Target, a NadR/Ttd14 AAA domain-containing protein from Siphonobacter: MRKKIVLMGPPSTGKTTLARQLAEYFQTNWIEEYGRLYCERFGNDCDAMDHCHIAAGQLYYEELGMLASTHPLLFCDTDVVVTQTFAELYLGECPAIVQAWAAQYHYPLTLLLSPDVPWVQDNLRLFADRREWHFNRLRELLERYQRPYVLISGSYEQRFQQAIAAVETLLREPSANIG

Starting design, a 63-residue minibinder: MTSEEVGVLVSEKIFELVAARVAAGLGETIEDLVEFIIELSAQFKKAYKDGDEARIQELLNLQ

Modelled complex:
């Protein structure tokens, strides 16, 4: 059975770049964030229906990624937990079905990217506070949903090496897929 | 129907239609299927925002 490995983190933490690098290193495929594809088409002013669509689309994109290769790994740029956090941030609440899917789906490994290097642009100071909130919320939900995760931090090269090590550890664990 | 209720019904219909296309074995790429999902989502979103319940029902009945 293929193992889905999720990358999570606030915006601008390099999760998409890392997902692509890992897929190349392990010679497998990856799927990109469905919410980004959706919002590029429909804009960023998302209501409850949009968040449900994004969550469902992410889950189906994972399924398509699973069908596209027989390799034992699939790297996923985000999952429904991230959709839950964006619904909470922008709507003040999360649609019940999105929460249900976030709680229901389990992954053997999540790589949680820390915003530990201060990313400061003069015109985006307020955004830095949201990154810290977002990171803390993601970690809280991973704990609540009992998802195994590894914190990824440091320079881009350190993050790459940490991620490789975590994936290799997973591959050596015979029961990692059972949860 | 609420926005969330429409979202759930749309998601279920899209899963059904995509599963049927995969089962038909037509050689579609992942990119083709993702574009199909996005385009169908666009039609549902427009129908909902326009208050076009007849169009929503048409879309839910697609085969």
């Amino acid at each position: 059975m293929r193992k889905k490995i999720v990358l999570m983190g606030p915006p601008s933490t390099g999760k998409t770049t890392l997902a692509r690098q890992l897929a190349e290193y392990f010679q497998t495929n990856w799927i990109e964030e469905y919410g980004r594809l959706y919002c590029e088409r429909f804009g960023n002013d998302c209501d409850a229906m949009d968040h449900c669509h994004i969550a469902a689309g992410q889950l189906y994109y994972e399924e398509l990624g699973m069908l596209a290769s027989t390799h034992p790994l699939l790297f996923c740029d985000t999952d429904v937990v991230v959709t839950q956090t964006f619904a909470e941030l922008y709507l003040g609440e999360c649609p019940a079905i999105v929460q249900a899917w976030a709680a229901q789906y389990h992954y053997p490994l999540t790589l949680l990217l820390s915003p530990d290097v201060p990313w400061v642009q003069d015109n985006l100071r307020l955004f830095a506070d949201r990154r810290e909130w977002h990171f803390n919320r993601l970690r809280e939900l991973l704990e609540r949903y009992q998802r195994p995760y590894v914190l990824i931090s440091g320079s881009y090269e350190q993050r790459f090496q940490q991620a490789i090590a975590a994936v290799e550890t997973l591959l050596r664990e015979p029961s990692a897929n059972i949860g | 129907m609420t926005s969330e209720e429409v979202g759930v019904l749309v998601s279920e219909k899209i899963f059904e239609l995509v599963a049927a296309r995969v089962a038909a074995g037509l050689g579609e790429t992942i990119e083709d299927l993702v574009e199909f999902i996005i385009e169908l989502s666009a039609q549902f979103k427009k129908a909902y925002k326009d208050g076009d319940e007849a169009r929503i029902q048409e879309l839910l009945n697609l085969q």

The site was a largely helical surface of the target. Binder helix 1 ran from target Met49 and Pro95 past His53 and Ile97 to Tyr60. Binder helix 2 covered target Tyr34, Phe42, Tyr61 and Leu64 and formed salt bridges with target Arg41 and Asp50.

All structures were modelled, and effects on binding were predicted from them rather than measured. Each trial was compared with the parent sequence, meaning the best design up to that point.

## Trial 1: Glu4Tyr, Ser41Leu, Lys45Met

Together, Glu4Tyr, Ser41Leu and Lys45Met appeared to leave predicted affinity lower. In the parent sequence, Glu4 lay against target Pro95 and hydrogen-bonded to the backbone of target Ala96, while Ser41 only grazed the site. Binder Lys45 rested on target Phe42 and paired with target Asp50. Methionine cannot form that salt bridge, a possible cost, but the variant could not be placed reliably and no single substitution could be blamed.

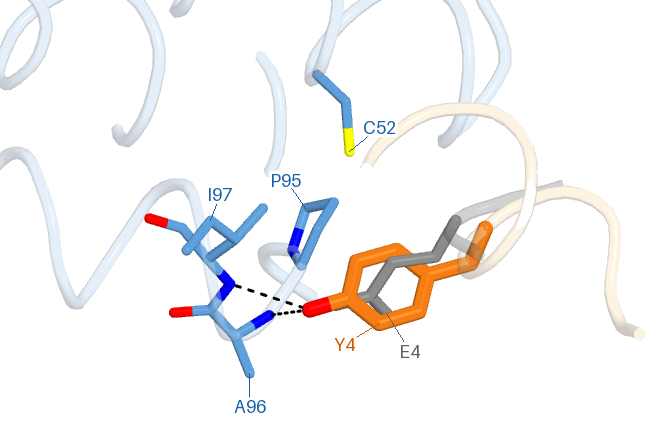
Binder Glu4Tyr, with the old side chain gray, the new one orange, and target Cys52, Pro95, Ala96 and Ile97 blue. Each close-up shows one of several predicted models, with close polar atoms joined by dashes; only those that persist from model to model count as bonds in the text.

## Trial 2: Phe15Ile, Ile30Tyr

The affinity prediction for Phe15Ile with Ile30Tyr was a decline from the parent sequence. Binder Phe15 had touched target Tyr60, and binder Ile30 had nestled among target Tyr61, Leu64 and Ala68. A larger, more polar tyrosine may have fitted that patch poorly, although the model gave no dependable new contacts.

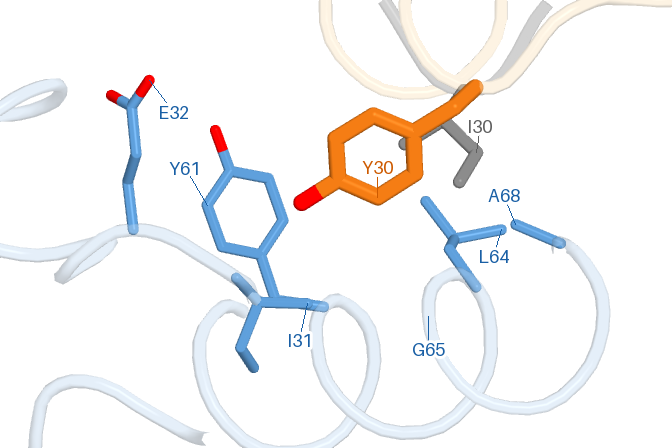
Binder Ile30Tyr beside target Tyr61, Leu64, Gly65 and Ala68.

## Trial 3: Gly7Met, Val18Trp, Lys45Phe

Swapped into the parent sequence, Gly7Met, Val18Trp and Lys45Phe severely impaired predicted binding. Binder Gly7 had sat near target Met49, Cys52 and His53, and binder Val18 against target Tyr60. All the substitutions added bulk, and Lys45Phe removed the charge that paired with target Asp50. Either effect could have mattered, but the variant's position on the target was uncertain.

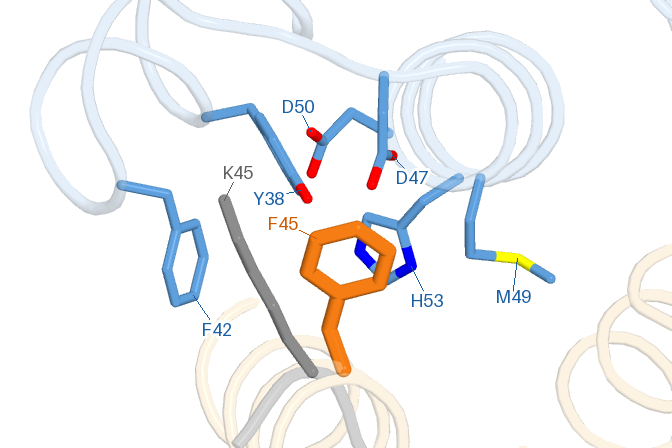
Binder Lys45Phe with target Tyr38, Phe42, Met49 and Asp50.

## Trial 4: Glu4Leu, Val8Phe, Ile30Lys

The variant carrying Glu4Leu, Val8Phe and Ile30Lys was expected to bind far less tightly than the parent sequence. No trustworthy arrangement emerged, leaving only the old contacts as clues. Leucine could not replace glutamate's side-chain hydrogen bonding near target Ala96, phenylalanine needed more room where binder Val8 had met target Ile97, and lysine brought a charge to the largely nonpolar patch around target Leu64.

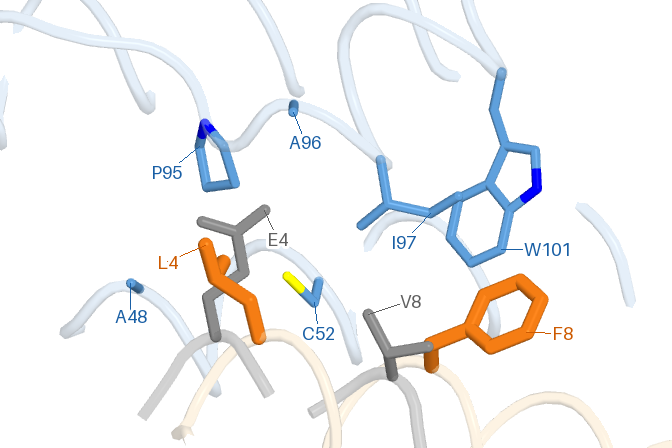
Binder Glu4Leu and Val8Phe near target Pro95, Ala96, Ile97 and Trp101.

## Trial 5: Glu4Gln, Phe15Leu

Glu4Gln and Phe15Leu seemed to leave computed affinity lower. Glutamine kept the approximate shape of binder Glu4 near target Pro95 and Ala96 but not its charge, and leucine removed the aromatic ring beside target Tyr60. Without a reliable model of the complex, the cause remained open.

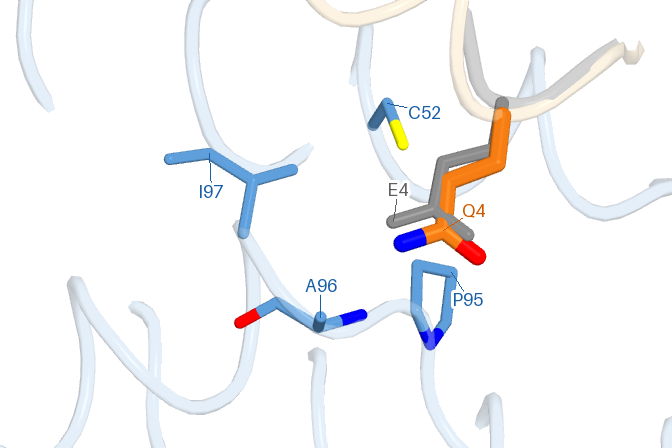
Binder Glu4Gln next to target Cys52, Pro95, Ala96 and Ile97.

## Trial 6: Glu4Phe, Ile38Arg

For Glu4Phe with Ile38Arg, the prediction was a steep decline in affinity, so the starting design remained the parent sequence. Binder Ile38 had lain against target Tyr34, Arg41 and Phe42, where an arginine might be repelled by Arg41. Phenylalanine also lacked the side-chain acceptor that binder Glu4 offered target Ala96. Both explanations were tentative, since the variant had no well-defined placement.

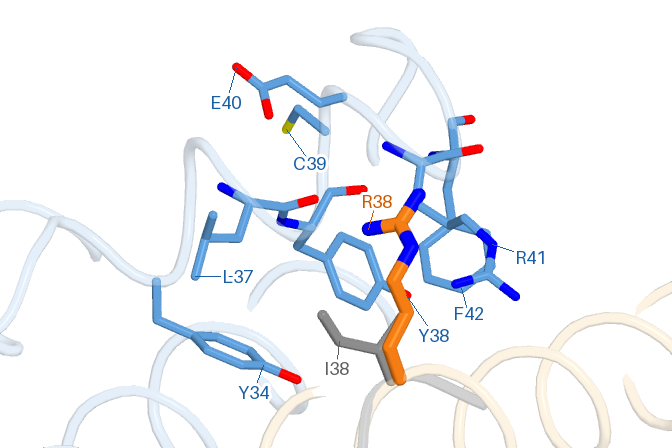
Binder Ile38Arg, laid onto the earlier design's pose, with target Tyr34, Tyr38, Arg41 and Phe42.

## Trial 7: Ile38Leu

Introduced alone into the parent sequence, Ile38Leu greatly boosted predicted binding and was carried forward. The leucine kept contact with target Tyr34 and Arg41 and met target Tyr38 in place of Phe42. Farther away, binder Ser11 gained a hydrogen bond to target His53, and binder Glu4 reached target Cys52 and Ile97. Leucine is the same size as isoleucine but branches farther from the backbone and is more at home in a helix, which probably let the binder seat better.

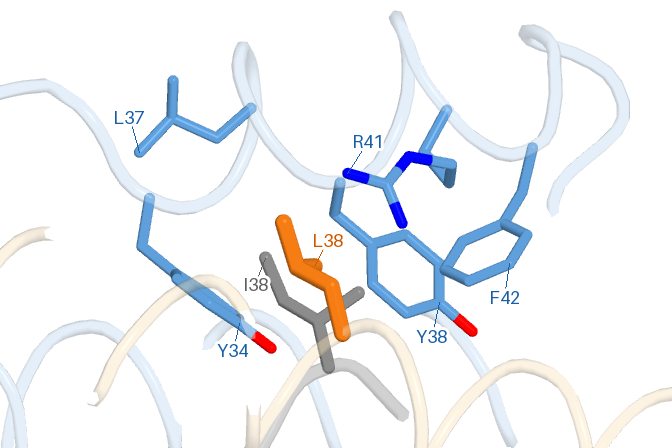
Binder Ile38Leu among target Tyr34, Leu37, Tyr38, Arg41 and Phe42.

## Trial 8: Gly7Lys, Glu35Thr

The variant with Gly7Lys and Glu35Thr was predicted to bind much less tightly than the parent sequence. Threonine could not maintain the salt bridge from binder Glu35 to target Arg41, and lysine put a charge where binder Gly7 had skimmed target Met49 and Cys52. Both were plausible costs, but the modelled complex was too uncertain to separate them.

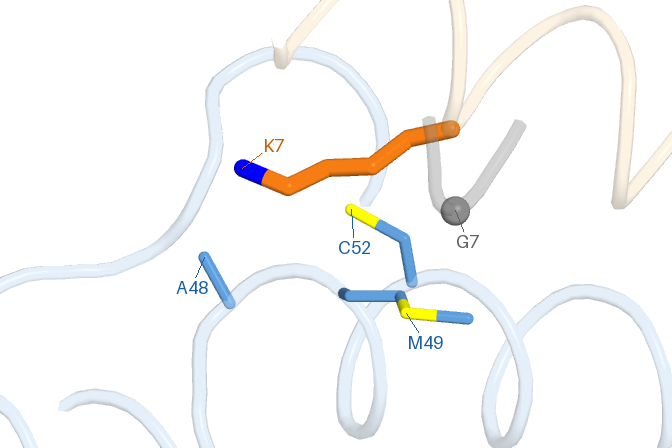
Binder Gly7Lys, overlaid on the earlier design's pose, with target Ala48, Met49 and Cys52.

## Trial 9: Phe15Gly, Ile37Arg

Phe15Gly and Ile37Arg appeared to leave predicted affinity about where it was, and the pair was not kept. In the parent sequence, Phe15 covered target His53, Ala56, Gly57 and Tyr60, whereas glycine made no lasting contact. Binder Arg37 retained isoleucine's contact with target Tyr34 and extended to Ala56, Gly57 and Tyr60. A long side chain from helix 2 could thus reach much of the surface vacated by the ring.

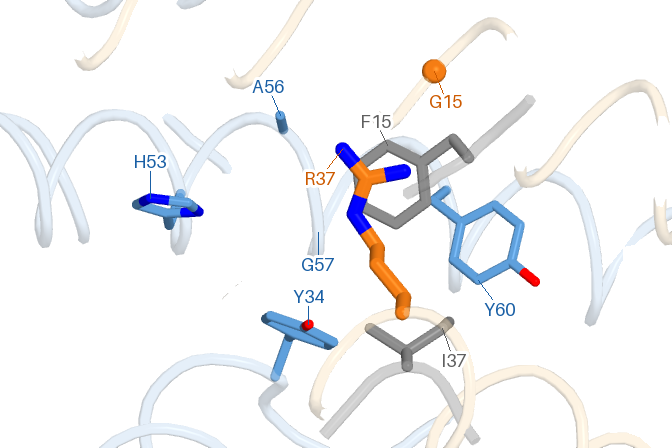
Binder Ile37Arg and Phe15Gly with target Tyr34, His53, Ala56, Gly57 and Tyr60.

## Trial 10: Phe15Gly

The affinity computed for Phe15Gly alone showed no real departure from the parent sequence, which stayed in place. The ring's contacts disappeared, but target Tyr60 now hydrogen-bonded to the binder backbone at Gly15 and Ser11 and touched binder Ile14. Binder Val10 also met target His53. These gains may have offset the loss, and the arginine of trial 9 was evidently not needed to do so.

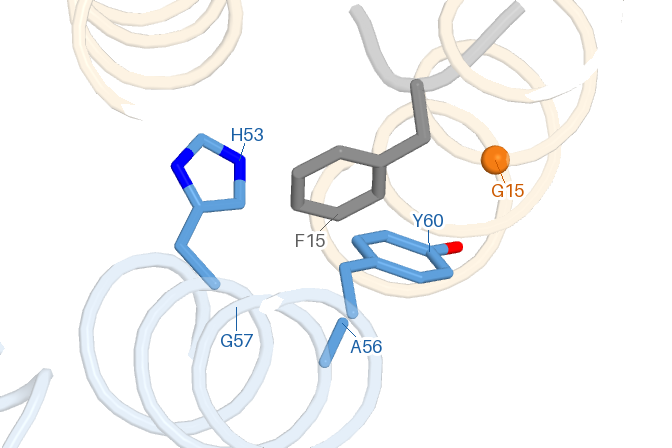
Binder Phe15Gly opposite target His53, Ala56, Gly57 and Tyr60.

## Trial 11: Glu12Phe

Placed in the parent sequence, Glu12Phe impaired modelled binding. Binder Glu12 had no persistent partner, and phenylalanine merely brushed target Tyr60, perhaps leaving a hydrophobic ring mostly exposed. Binder Glu4 lost its hold on target Cys52 and Ile97, but that had also happened without a net penalty in trials 9 and 10.

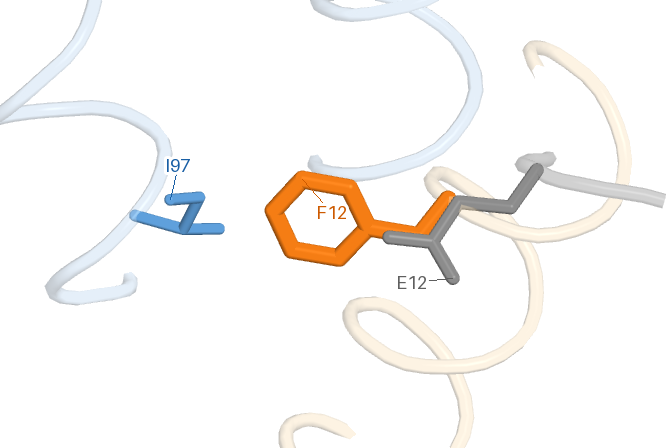
Binder Glu12Phe with target Ile97.

## Trial 12: Val8Thr, Phe15Gly, Ile37Met

The variant combining Val8Thr, Phe15Gly and Ile37Met was expected to bind more tightly, and it became the parent sequence. Binder Thr8 lay against target Ile97, as valine had. Binder Met37 kept target Tyr34 and added Tyr60, which binder Gly15 scarcely reached. Elsewhere, binder Ser3 gained a hydrogen bond to target Asp47, and binder Ser11 one to the backbone of target Cys52. Flexible methionine may have used space freed by the ring. Phe15Gly alone had been neutral, but neither of its companions was tested separately.

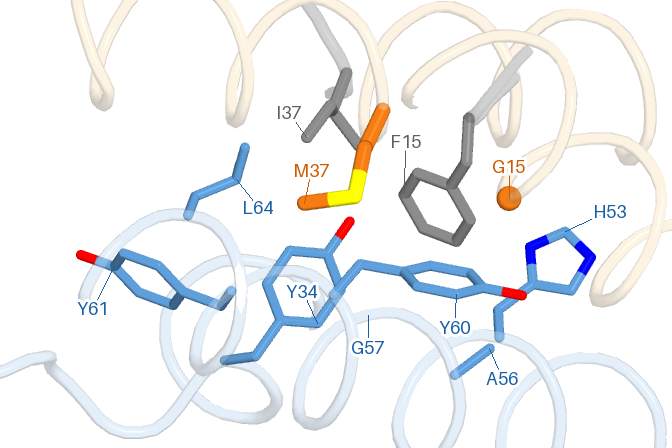
Binder Ile37Met and Phe15Gly with target Tyr34, His53, Gly57 and Tyr60.

## Trial 13: Val10Ser, Glu12Phe

Val10Ser with Glu12Phe seemed to leave predicted affinity higher, and both were carried forward. Binder Ser10 replaced valine's nonpolar contact with target His53 by a hydrogen bond, while binder Ile14 shifted from target Tyr60 to His53. Where binder Glu12 had only grazed the surface, Phe12 settled against target Ile97 and Trp101, hydrophobic partners it had lacked in trial 11. The altered neighbouring residues may have let the ring reach them, though the gain could also have come from Val10Ser.

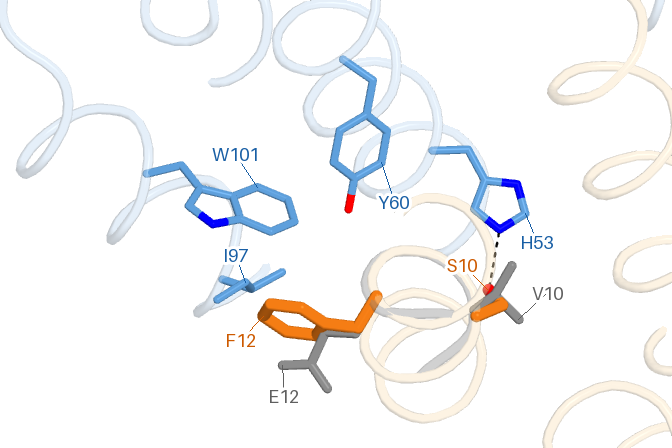
Binder Glu12Phe and Val10Ser with target His53, Tyr60, Ile97 and Trp101.

## Trial 14: Gly7Trp

For Gly7Trp, predicted affinity was essentially unchanged from the parent sequence, and the substitution was not kept. Tryptophan spread over target Ala48, Met49, Cys52 and Pro95, far beyond glycine's reach. However, binder Ser3 lost its hydrogen bonds to target Asp47 and Met49, and binder Glu4 came away from target Pro95. Bulk was therefore tolerated here, apparently at the price of existing contacts.

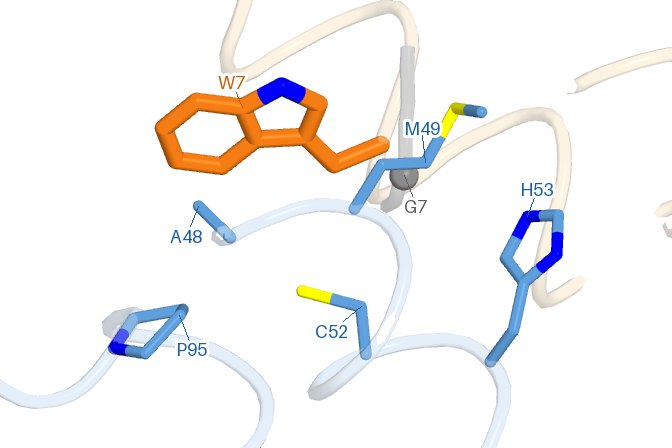
Binder Gly7Trp with target Ala48, Met49, Cys52, His53 and Pro95.

## Trial 15: Ser3Lys, Leu38Phe

Swapped into the parent sequence, Ser3Lys and Leu38Phe did not appreciably alter predicted binding, and neither was retained. Binder Lys3 traded serine's hydrogen bonds for a salt bridge with target Asp47 and contact with Met49. Binder Phe38 kept leucine's partners, target Tyr34 and Tyr38, and added Leu37, Arg41 and Phe42. The contacts did not explain why this broader coverage brought no gain.

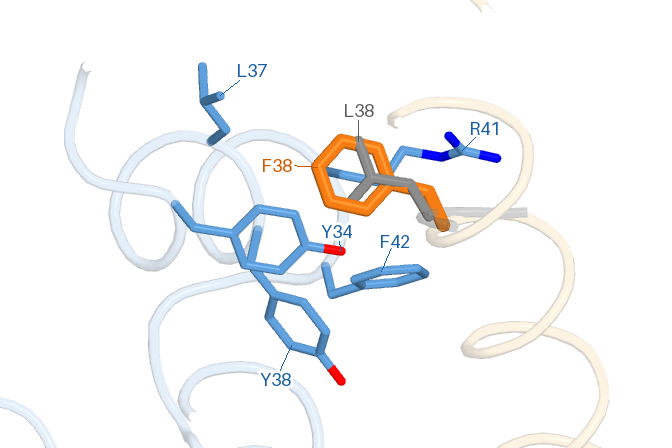
Binder Leu38Phe among target Tyr34, Leu37, Tyr38, Arg41 and Phe42.

## What the predictions favored

The best design came from trial 13 and was predicted to bind far better than the start. It carried Val8Thr, Val10Ser, Glu12Phe, Phe15Gly, Ile37Met and Ile38Leu.

Final sequence: MTSEEVGTLSSFKIGELVAARVAAGLGETIEDLVEFMLELSAQFKKAYKDGDEARIQELLNLQ

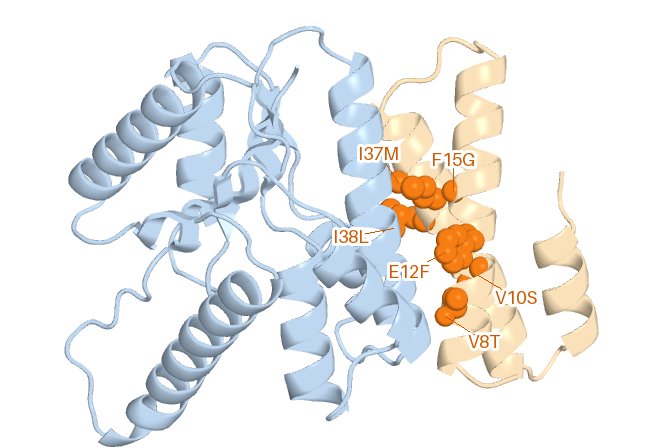
The whole final complex, with the target pale blue, the binder pale orange, and side chains that differ from the start as orange spheres.

On binder helix 2, the predictions favored hydrophobic side chains against the target's aromatic surface. The clearest preference was leucine over isoleucine at position 38, facing target Tyr34 and Tyr38, with phenylalanine tolerated alongside Ser3Lys. Binder Met37 spanned target Tyr34 and Tyr60, and binder Ile30, Leu33 and Val34 covered target Tyr61 and Leu64. Binder Glu35 and Lys45 supplied complementary charges for target Arg41 and Asp50.

On binder helix 1, the favored combination placed hydrogen-bonding residues at Ser3, Glu4, Ser10 and Ser11, facing target Asp47, Ala96, His53 and Cys52 respectively. An aromatic ring at binder position 12 appeared in an improved design only when it reached target Ile97 and Trp101. Binder position 15 needed no ring once Leu38 was present, and position 7 accepted glycine or tryptophan.

The predictions disfavored variants that put positive charge at binder position 7, 30 or 38, or that replaced binder Glu4, Ile30, Glu35 or Lys45. Those substitutions all came in combinations without reliable structures, so the evidence against any one of them remained indirect.